Designing a nanobody against a FlgD/Vpr Ig-like domain

The target is a FlgD/Vpr Ig-like domain-containing protein from a Poribacteria bacterium.

Target sequence: MDKIQALDSANLKPDSLTCQPRVFSPKGNAFSTHTTISFTLDQPANVSVKVYNVAGQLVEWMAQQQTFSSGKQAIRWNGRDSDGEVVATGLYIVTVTVGDQRQDKVVNVWNH

Starting nanobody, numbered sequentially rather than by an antibody scheme: DVQLVESGGGLVQAGGSLRVSCAASGRRAYFKAMGWFRQAPGKEREFVAAIEWNVERTYYADSVKGRFTISRDSAKNTVYLQMNSLKPEDTAVYYCAATRLPPGNYYYDESKYDYWGQGTQVTVSS

Folding the sequences together gives this model.
């Protein structure tokens, strides 16, 4: 059986994208070293998860049209770019895309 | 200059257990996923298991589900394969592999892994 039909009808639950903690420190001991990116799907879906800096440059591509189960899903971001280097202190935009649906959340990386 | 080094292979009786490990080192040893493939004499190399580094989501070949467990230790940059209820048909050279590709739906495809270890022999006697 082809599972593509279920993926085509999936919805990213409105306003379900969260990033906790919103401030984290990849190198520091004062804050968590990562943030947990969470979102909710009503059915299995292909999901893309990306992180951008405020200039709009892609920092990390955490999922590329990857199949996720229904329900609440979670991905950790450790504040490193695609080369594994800790990103500069500042604001970053986490984007979750399912088909035509997109949600964004801002997180703060603090390298204290 | 990336290196993957397997260890823990050996000879074990059927029904026994063995744990193999793979330590990643080097300047660009930041991977999105790591996995295990195996090759028995005269056969093509086949997928065994993979684990995503970020979320620890795991994937297994049908022939090993319920018997093998893949895990990781991010502090040691090491992946493990716990092999239980071993059978003679599990006899093979076990290869560690790694990819920097974004997580996706490709872990069984060996062509998607750019980094490979030298392999460790696992021999299961009856």
């Amino acid at each position: 059986m082809d599972k593509i039909q279920a993926l085509d009808s999936a919805n990213l639950k409105p306003d379900s994208l969260t990033c906790q903690p919103r401030v984290f420190s990849p190198k520091g001991n004062a804050f968590s070293t990562h943030t947990t990116i969470s979102f909710t799907l009503d059915q299995p879906a292909n999901v893309s998860v990306k992180v951008y800096n405020v200039a709009g440059q892609l920092v990390e591509w955490m999922a590329q049209q990857q199949t996720f189960s229904s329900g609440k899903q979670a991905i950790r971001w450790n504040g490193r770019d695609s080369d594994g280097e800790v990103v500069a202190t500042g604001l970053y935009i986490v984007t979750v895309t399912v088909g035509d649906q997109r949600q964004d959340k801002v997180v703060n990386v603090w390298n204290h | 200059d990336v290196q993957l080094v397997e260890s823990g292979g050996g000879l074990v009786q059927a029904g026994g257990s063995l744990r193999v490990s793979c330590a990643a080192s080097g300047r660009r040893a930041y991977f999105k996923a790591m996995g295990w493939f195996r090759q028995a004499p005269g056969k093509e190399r086949e997928f065994v298991a993979a684990i995503e580094w970020n979320v620890e989501r795991t994937y297994y070949a049908d022939s090993v589900k319920g018997r093998f467990t893949i895990s990781r230790d991010s502090a040691k940059n090491t992946v493990y394969l716990q092999m239980n209820s071993l059978k003679p048909e599990d006899t093979a050279v076990y290869y560690c592999a790694a990819t920097r590709l974004p997580p996706g739906n490709y872990y069984y495809d060996e062509s998607k892994y750019d980094y490979w270890g030298q392999g460790t022999q696992v021999t299961v006697s009856s």

All structures and outcomes here are computed predictions, untested by experiment.

How would binding shift if the starting binder, our first reference, took on p.Glu52Ile, p.Asn54Thr, p.Tyr59Arg and p.Asn105Ser?

Result: It would probably not shift, so the reference stays. In CDR2, Ile52 and Arg59 give up hydrogen bonds to the target's Gln66, while Thr54 and Arg59 gain bonds to its backbone at Met62 and Thr67. In CDR3, Ser105 still bonds to target Gln65 and Thr67, but Pro103 loses its contacts. Gains and losses may cancel.

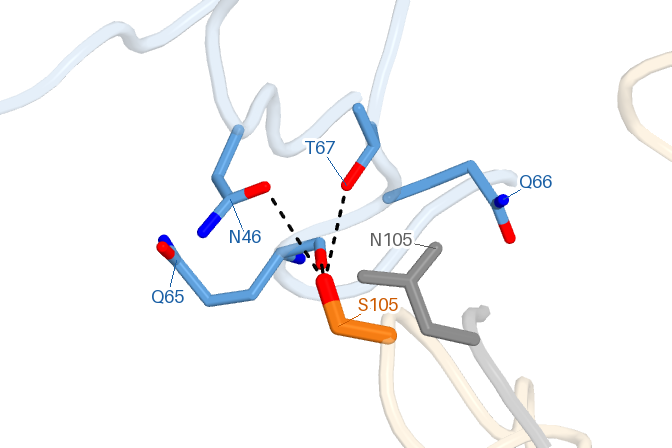
The p.Asn105Ser change near Gln65, Gln66 and Thr67, with the old side chain gray, the new one orange and target residues blue. Only one of the repeated predictions is pictured each time, with dashes for its possible hydrogen bonds; only those that persist from model to model count as bonds in the text.

What's the likely effect of p.Arg28Gly, p.Val55Ile, p.Thr99Asp and p.Pro103Phe?

Result: Likely a large loss in binding, and the design is dropped. In the reference, Arg28 of CDR1 forms a salt bridge with target Asp83, Val55 rests against target Ile75, and Pro103 meets target Met62 and Gln64. The variant has no reliable pose, and no single change can be blamed.

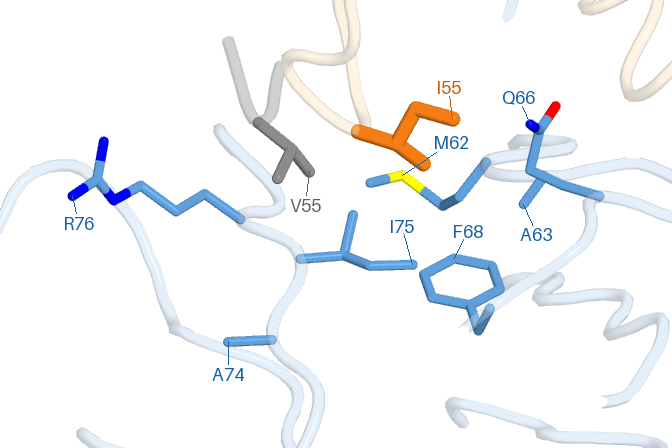
The p.Val55Ile change near target Phe68, Ala74 and Ile75.

How do p.Glu52Gln, p.Trp53Ser, p.Asn54Gln and p.Arg57Lys alter binding?

Result: They boost predicted binding, and this design becomes the reference. Within CDR2, Gln52 keeps the hydrogen bond to target Gln66, Lys57 lies against target Gln66 and Phe68, and position 53 still makes no steady contact. Where Asn54 only grazed target Arg76, the longer Gln54 bonds to Glu60, touches Met62 and pairs backbones with Arg76. That may help, though the four changes share the credit.

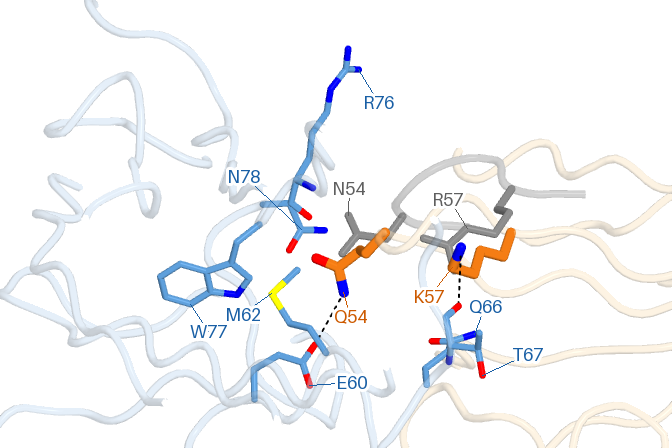
The p.Asn54Gln and p.Arg57Lys changes near target Glu60, Met62, Gln66 and Arg76.

What does p.Glu56Leu do to affinity for the target?

Result: It leaves predicted affinity about unchanged and is not kept. Glu56 in CDR2 only brushes target Arg76, whereas leucine settles against Ile75 and Arg76. Meanwhile, the binder's Pro102 loses touch with target Gln64. Extra nonpolar contact here seems to bring no net benefit.

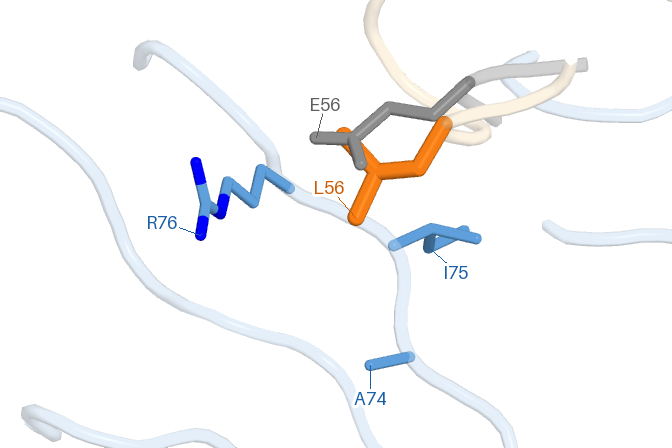
The p.Glu56Leu change beside target Ala74, Ile75 and Arg76.

Does the variant with p.Arg28Glu, p.Lys32His, p.Gln52Thr and p.Pro103Thr hold the target more tightly?

Result: Seemingly not; its predicted grip loosens greatly, and the reference stays. No dependable pose emerges. In CDR1, Arg28 and Lys32 had formed salt bridges with target Asp83 and Glu60. Glutamate reverses the first charge and histidine largely removes the second, a plausible cause, although the changes at 52 and 103 also disturb contact sites.

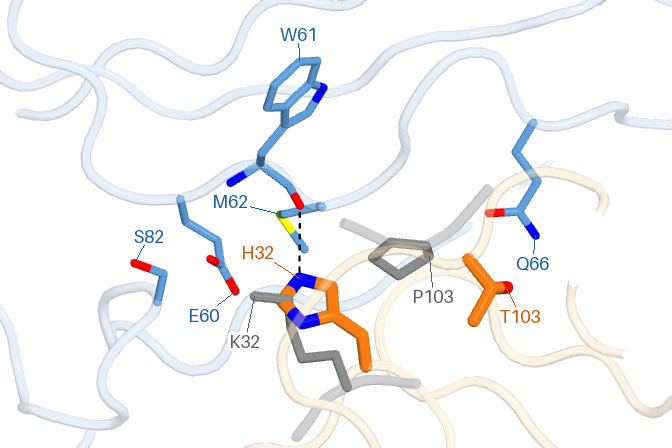
The p.Lys32His and p.Pro103Thr changes near target Glu60, Trp61, Met62 and Gln66.

Does p.Gly104Tyr leave the binder binding better or worse than the reference?

Result: Far worse, by prediction, so it is discarded. Gly104 in CDR3 skims target Gln64 and Gln66. Tyrosine presses against both and Ala63, and bonds to the backbone of Trp61. However, the binder's Tyr30, Lys32 and Lys57 each lose packing, suggesting that the bulky ring unsettles the wider fit.

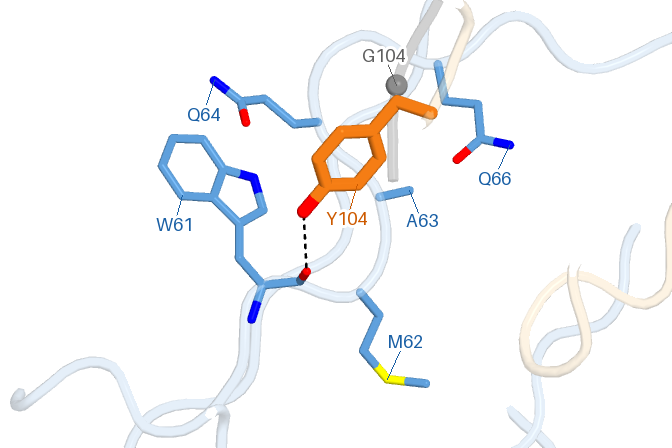
The p.Gly104Tyr change among target Trp61, Ala63, Gln64 and Gln66.

How would binding shift with p.Arg28Phe, p.Tyr30Asn, p.Lys32Glu and p.Arg100Met?

Result: It would likely weaken sharply, so none is kept. The binder can no longer be placed with confidence. The changes remove the partners of target Asp83 and Glu60, along with the Tyr30 ring that lay against target Asp83 and Gly84. Stripping three positive charges and adding a negative one probably suits this acidic surface poorly.

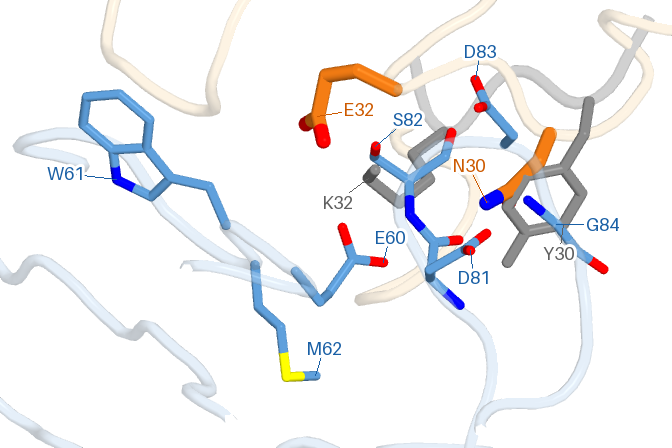
The p.Tyr30Asn and p.Lys32Glu changes, laid onto the earlier design's pose, near target Glu60, Asp83 and Gly84.

What's the likely effect of p.Pro103Phe alone?

Result: Likely a gain in binding, and this becomes the reference. Pro103 paired backbones with target Gln64. Phe103 pairs with both Met62 and Gln64 and leans on Gln66, probably helped by the backbone NH that proline lacks. CDR1 also rearranges: Arg27 gains a salt bridge with target Glu85, and Arg28 trades its bridge with Asp83 for a bond to that residue's backbone. This same change was in an earlier, much poorer design, which shows how a group can hide a useful member.

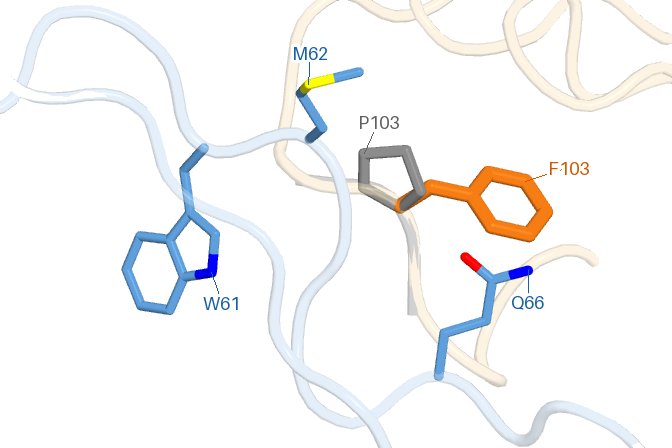
The p.Pro103Phe change beside target Trp61, Met62 and Gln66.

Briefly, how does p.Pro102Tyr alter binding?

Result: It severely erodes predicted binding and is set aside. Pro102 in CDR3 sits against target Trp61, and with tyrosine no trustworthy pose is found. Proline's compact, rigid ring may both fit the tryptophan and shape the loop.

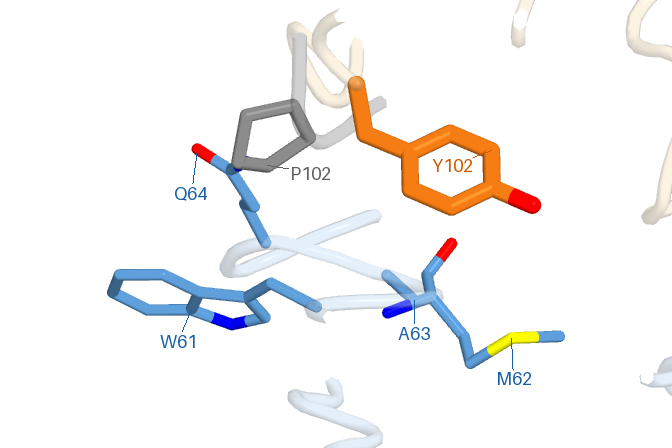
The p.Pro102Tyr change near target Trp61, Met62 and Gln64.

What does p.Lys32Asn do to affinity?

Result: It lowers predicted affinity, so Lys32 stays. The lysine lies along target Glu60 and forms a salt bridge with it. Short, neutral asparagine hardly reaches Glu60, Trp61 or Met62. This single change supports a role for a long, positive side chain here.

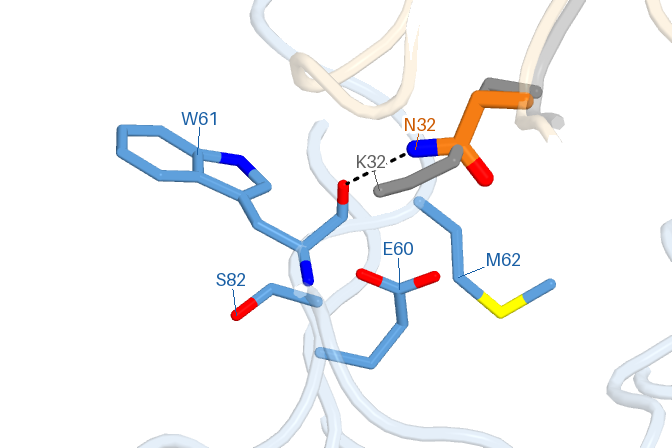
The p.Lys32Asn change near target Glu60, Trp61 and Met62.

Does the p.Arg100Lys variant hold the target more tightly?

Result: Seemingly not; its modelled grip loosens a great deal, and Arg100 stays. In the current reference, this CDR3 arginine bonds to the backbone of target Ser82 and rests on Asp83. Lysine makes no lasting contact, and the binder's Arg28 also loses its hold on target Asp83 and Gly84. Since the charge is preserved, arginine's reach and branched hydrogen-bonding tip probably matter.

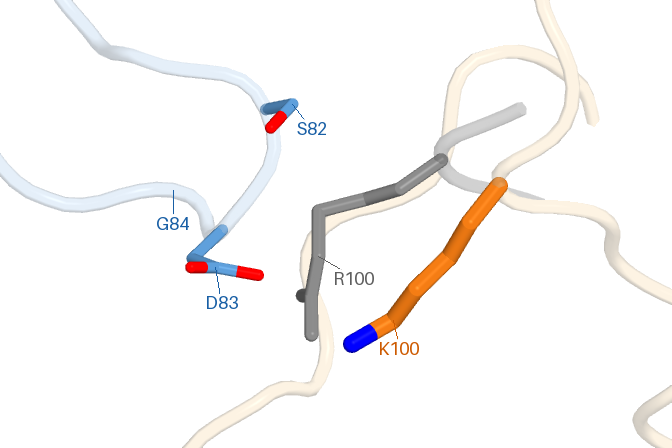
The p.Arg100Lys change near target Ser82, Asp83 and Gly84.

Does p.Ser53Asn leave binding better or worse than the reference?

Result: Neither; predicted binding looks about equal, and Ser53 stays. Both versions of this CDR2 residue bond to target Arg76 through their own backbone, which may explain why the side chain matters little.

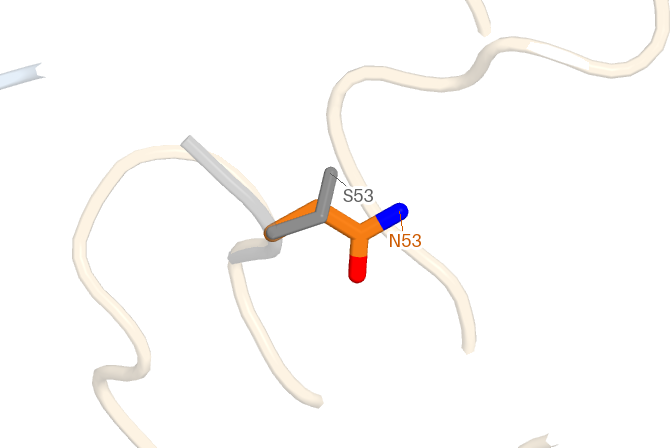
The p.Ser53Asn change, with no target residue close enough to be drawn.

How would binding shift if the binder took on p.Asn105Gly?

Result: It would likely weaken greatly, so Asn105 stays, and the variant finds no convincing pose. The asparagine bonds to target Thr67 and to the backbone at Gln65 and Thr67. Serine kept similar bonds in an earlier design, so the likely need is a polar side chain. Glycine has none and may also loosen CDR3.

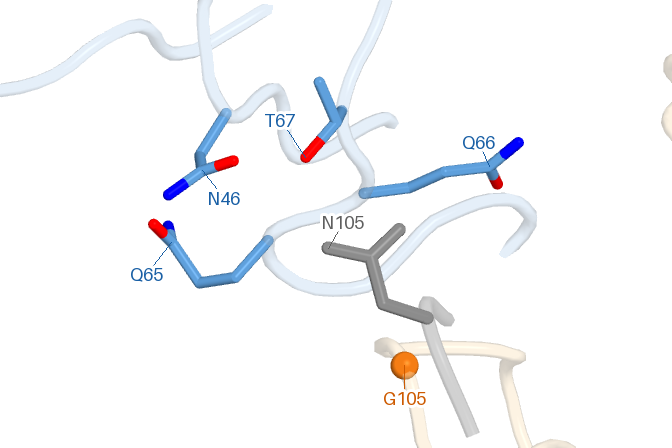
The p.Asn105Gly change near target Gln65, Gln66 and Thr67.

What's the likely effect of p.Tyr30Phe, p.Glu56Ala, p.Tyr59Phe and p.Phe103Trp?

Result: Likely a large loss in binding, so the reference stands. Phe30 still touches target Arg80, and Trp103 keeps the contacts of Phe103. However, Ala56 loses the salt bridge that Glu56 now makes with target Arg76, and Phe59 lacks the hydroxyl that bonded to target Gln66. These losses may add up, though earlier designs replaced each residue without clear cost.

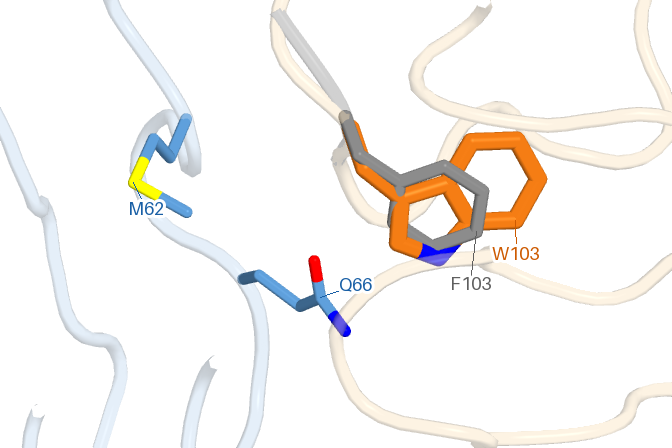
The p.Phe103Trp change beside target Met62 and Gln66.

In short, how does p.Gly104Ser alter binding?

Result: It boosts predicted binding, and this becomes the reference. Like glycine, serine only skims target Gln64 and Gln66, so its own contacts don't explain the gain. Elsewhere, Tyr30 gains a hydrogen bond to target Arg80, and Asn105 settles against target Gln66. A small side chain may steady the loop without tyrosine's crowding.

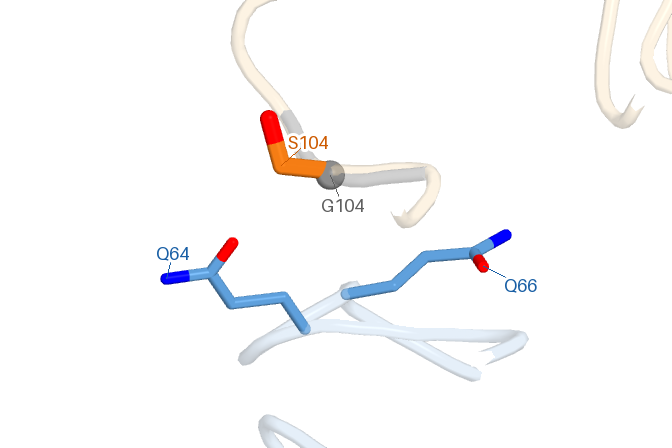
The p.Gly104Ser change near target Gln64 and Gln66.

What does p.Phe103Tyr do to affinity?

Result: It lowers predicted affinity, so Phe103 stays. Tyrosine keeps the backbone pairing with target Met62 and Gln64 and adds contact with Ala63, but the newly gained contacts of the binder's Tyr30 and Asn105 disappear. The added hydroxyl may nudge the binder out of its better fit.

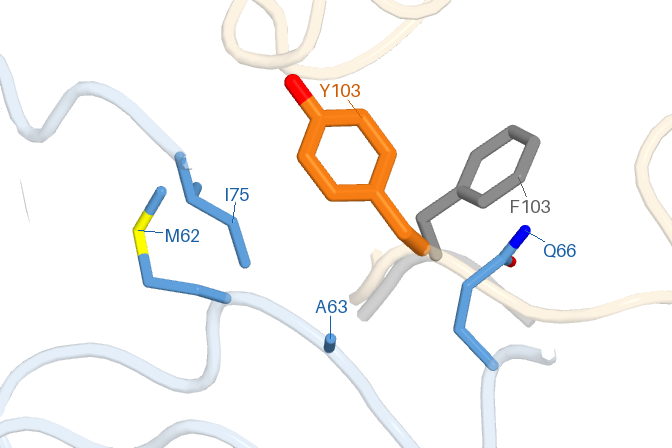
The p.Phe103Tyr change near target Met62, Ala63, Gln66 and Ile75.

The best design overall carries p.Glu52Gln, p.Trp53Ser, p.Asn54Gln, p.Arg57Lys, p.Pro103Phe and p.Gly104Ser. It is predicted to bind far better than the start, with a confidently modelled interface.

Its sequence: DVQLVESGGGLVQAGGSLRVSCAASGRRAYFKAMGWFRQAPGKEREFVAAIQSQVEKTYYADSVKGRFTISRDSAKNTVYLQMNSLKPEDTAVYYCAATRLPFSNYYYDESKYDYWGQGTQVTVSS

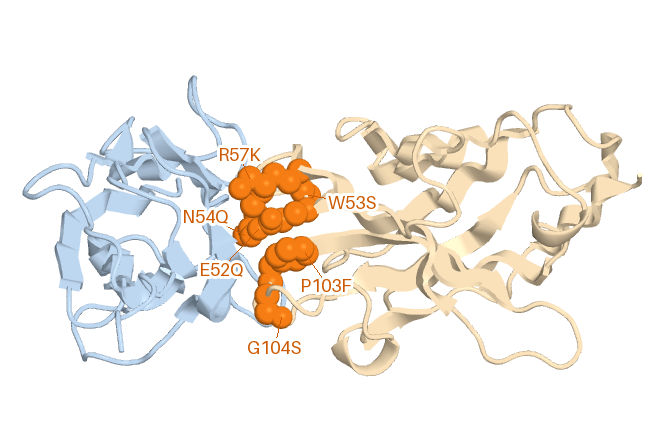
The whole final complex, with the target pale blue, the binder pale orange and side chains that differ from the start as orange spheres.

The predictions favor a CDR3 that lies along the target strand from Trp61 to Thr67. That means proline at 102, phenylalanine at 103 with its backbone free to pair, a small serine at 104, and a hydrogen-bonding side chain such as asparagine at 105.

They also favor positive binder residues facing the target's acidic ones: Lys32 for Glu60 and Arg100 for the Ser82 and Asp83 loop, with Arg27 and Arg28 near Glu85 on less direct evidence. In CDR2, the favored set includes Gln52 bonding to target Gln66 and Gln54 pairing with target Arg76, while positions 53 and 56 tolerate some variation.

The predictions argue against removing positive charge from CDR1, replacing Arg100 even with lysine, placing tyrosine at 102, 103 or 104, and using glycine at 105. Extra contacts at one position appear worthwhile only when the rest of the interface stays seated.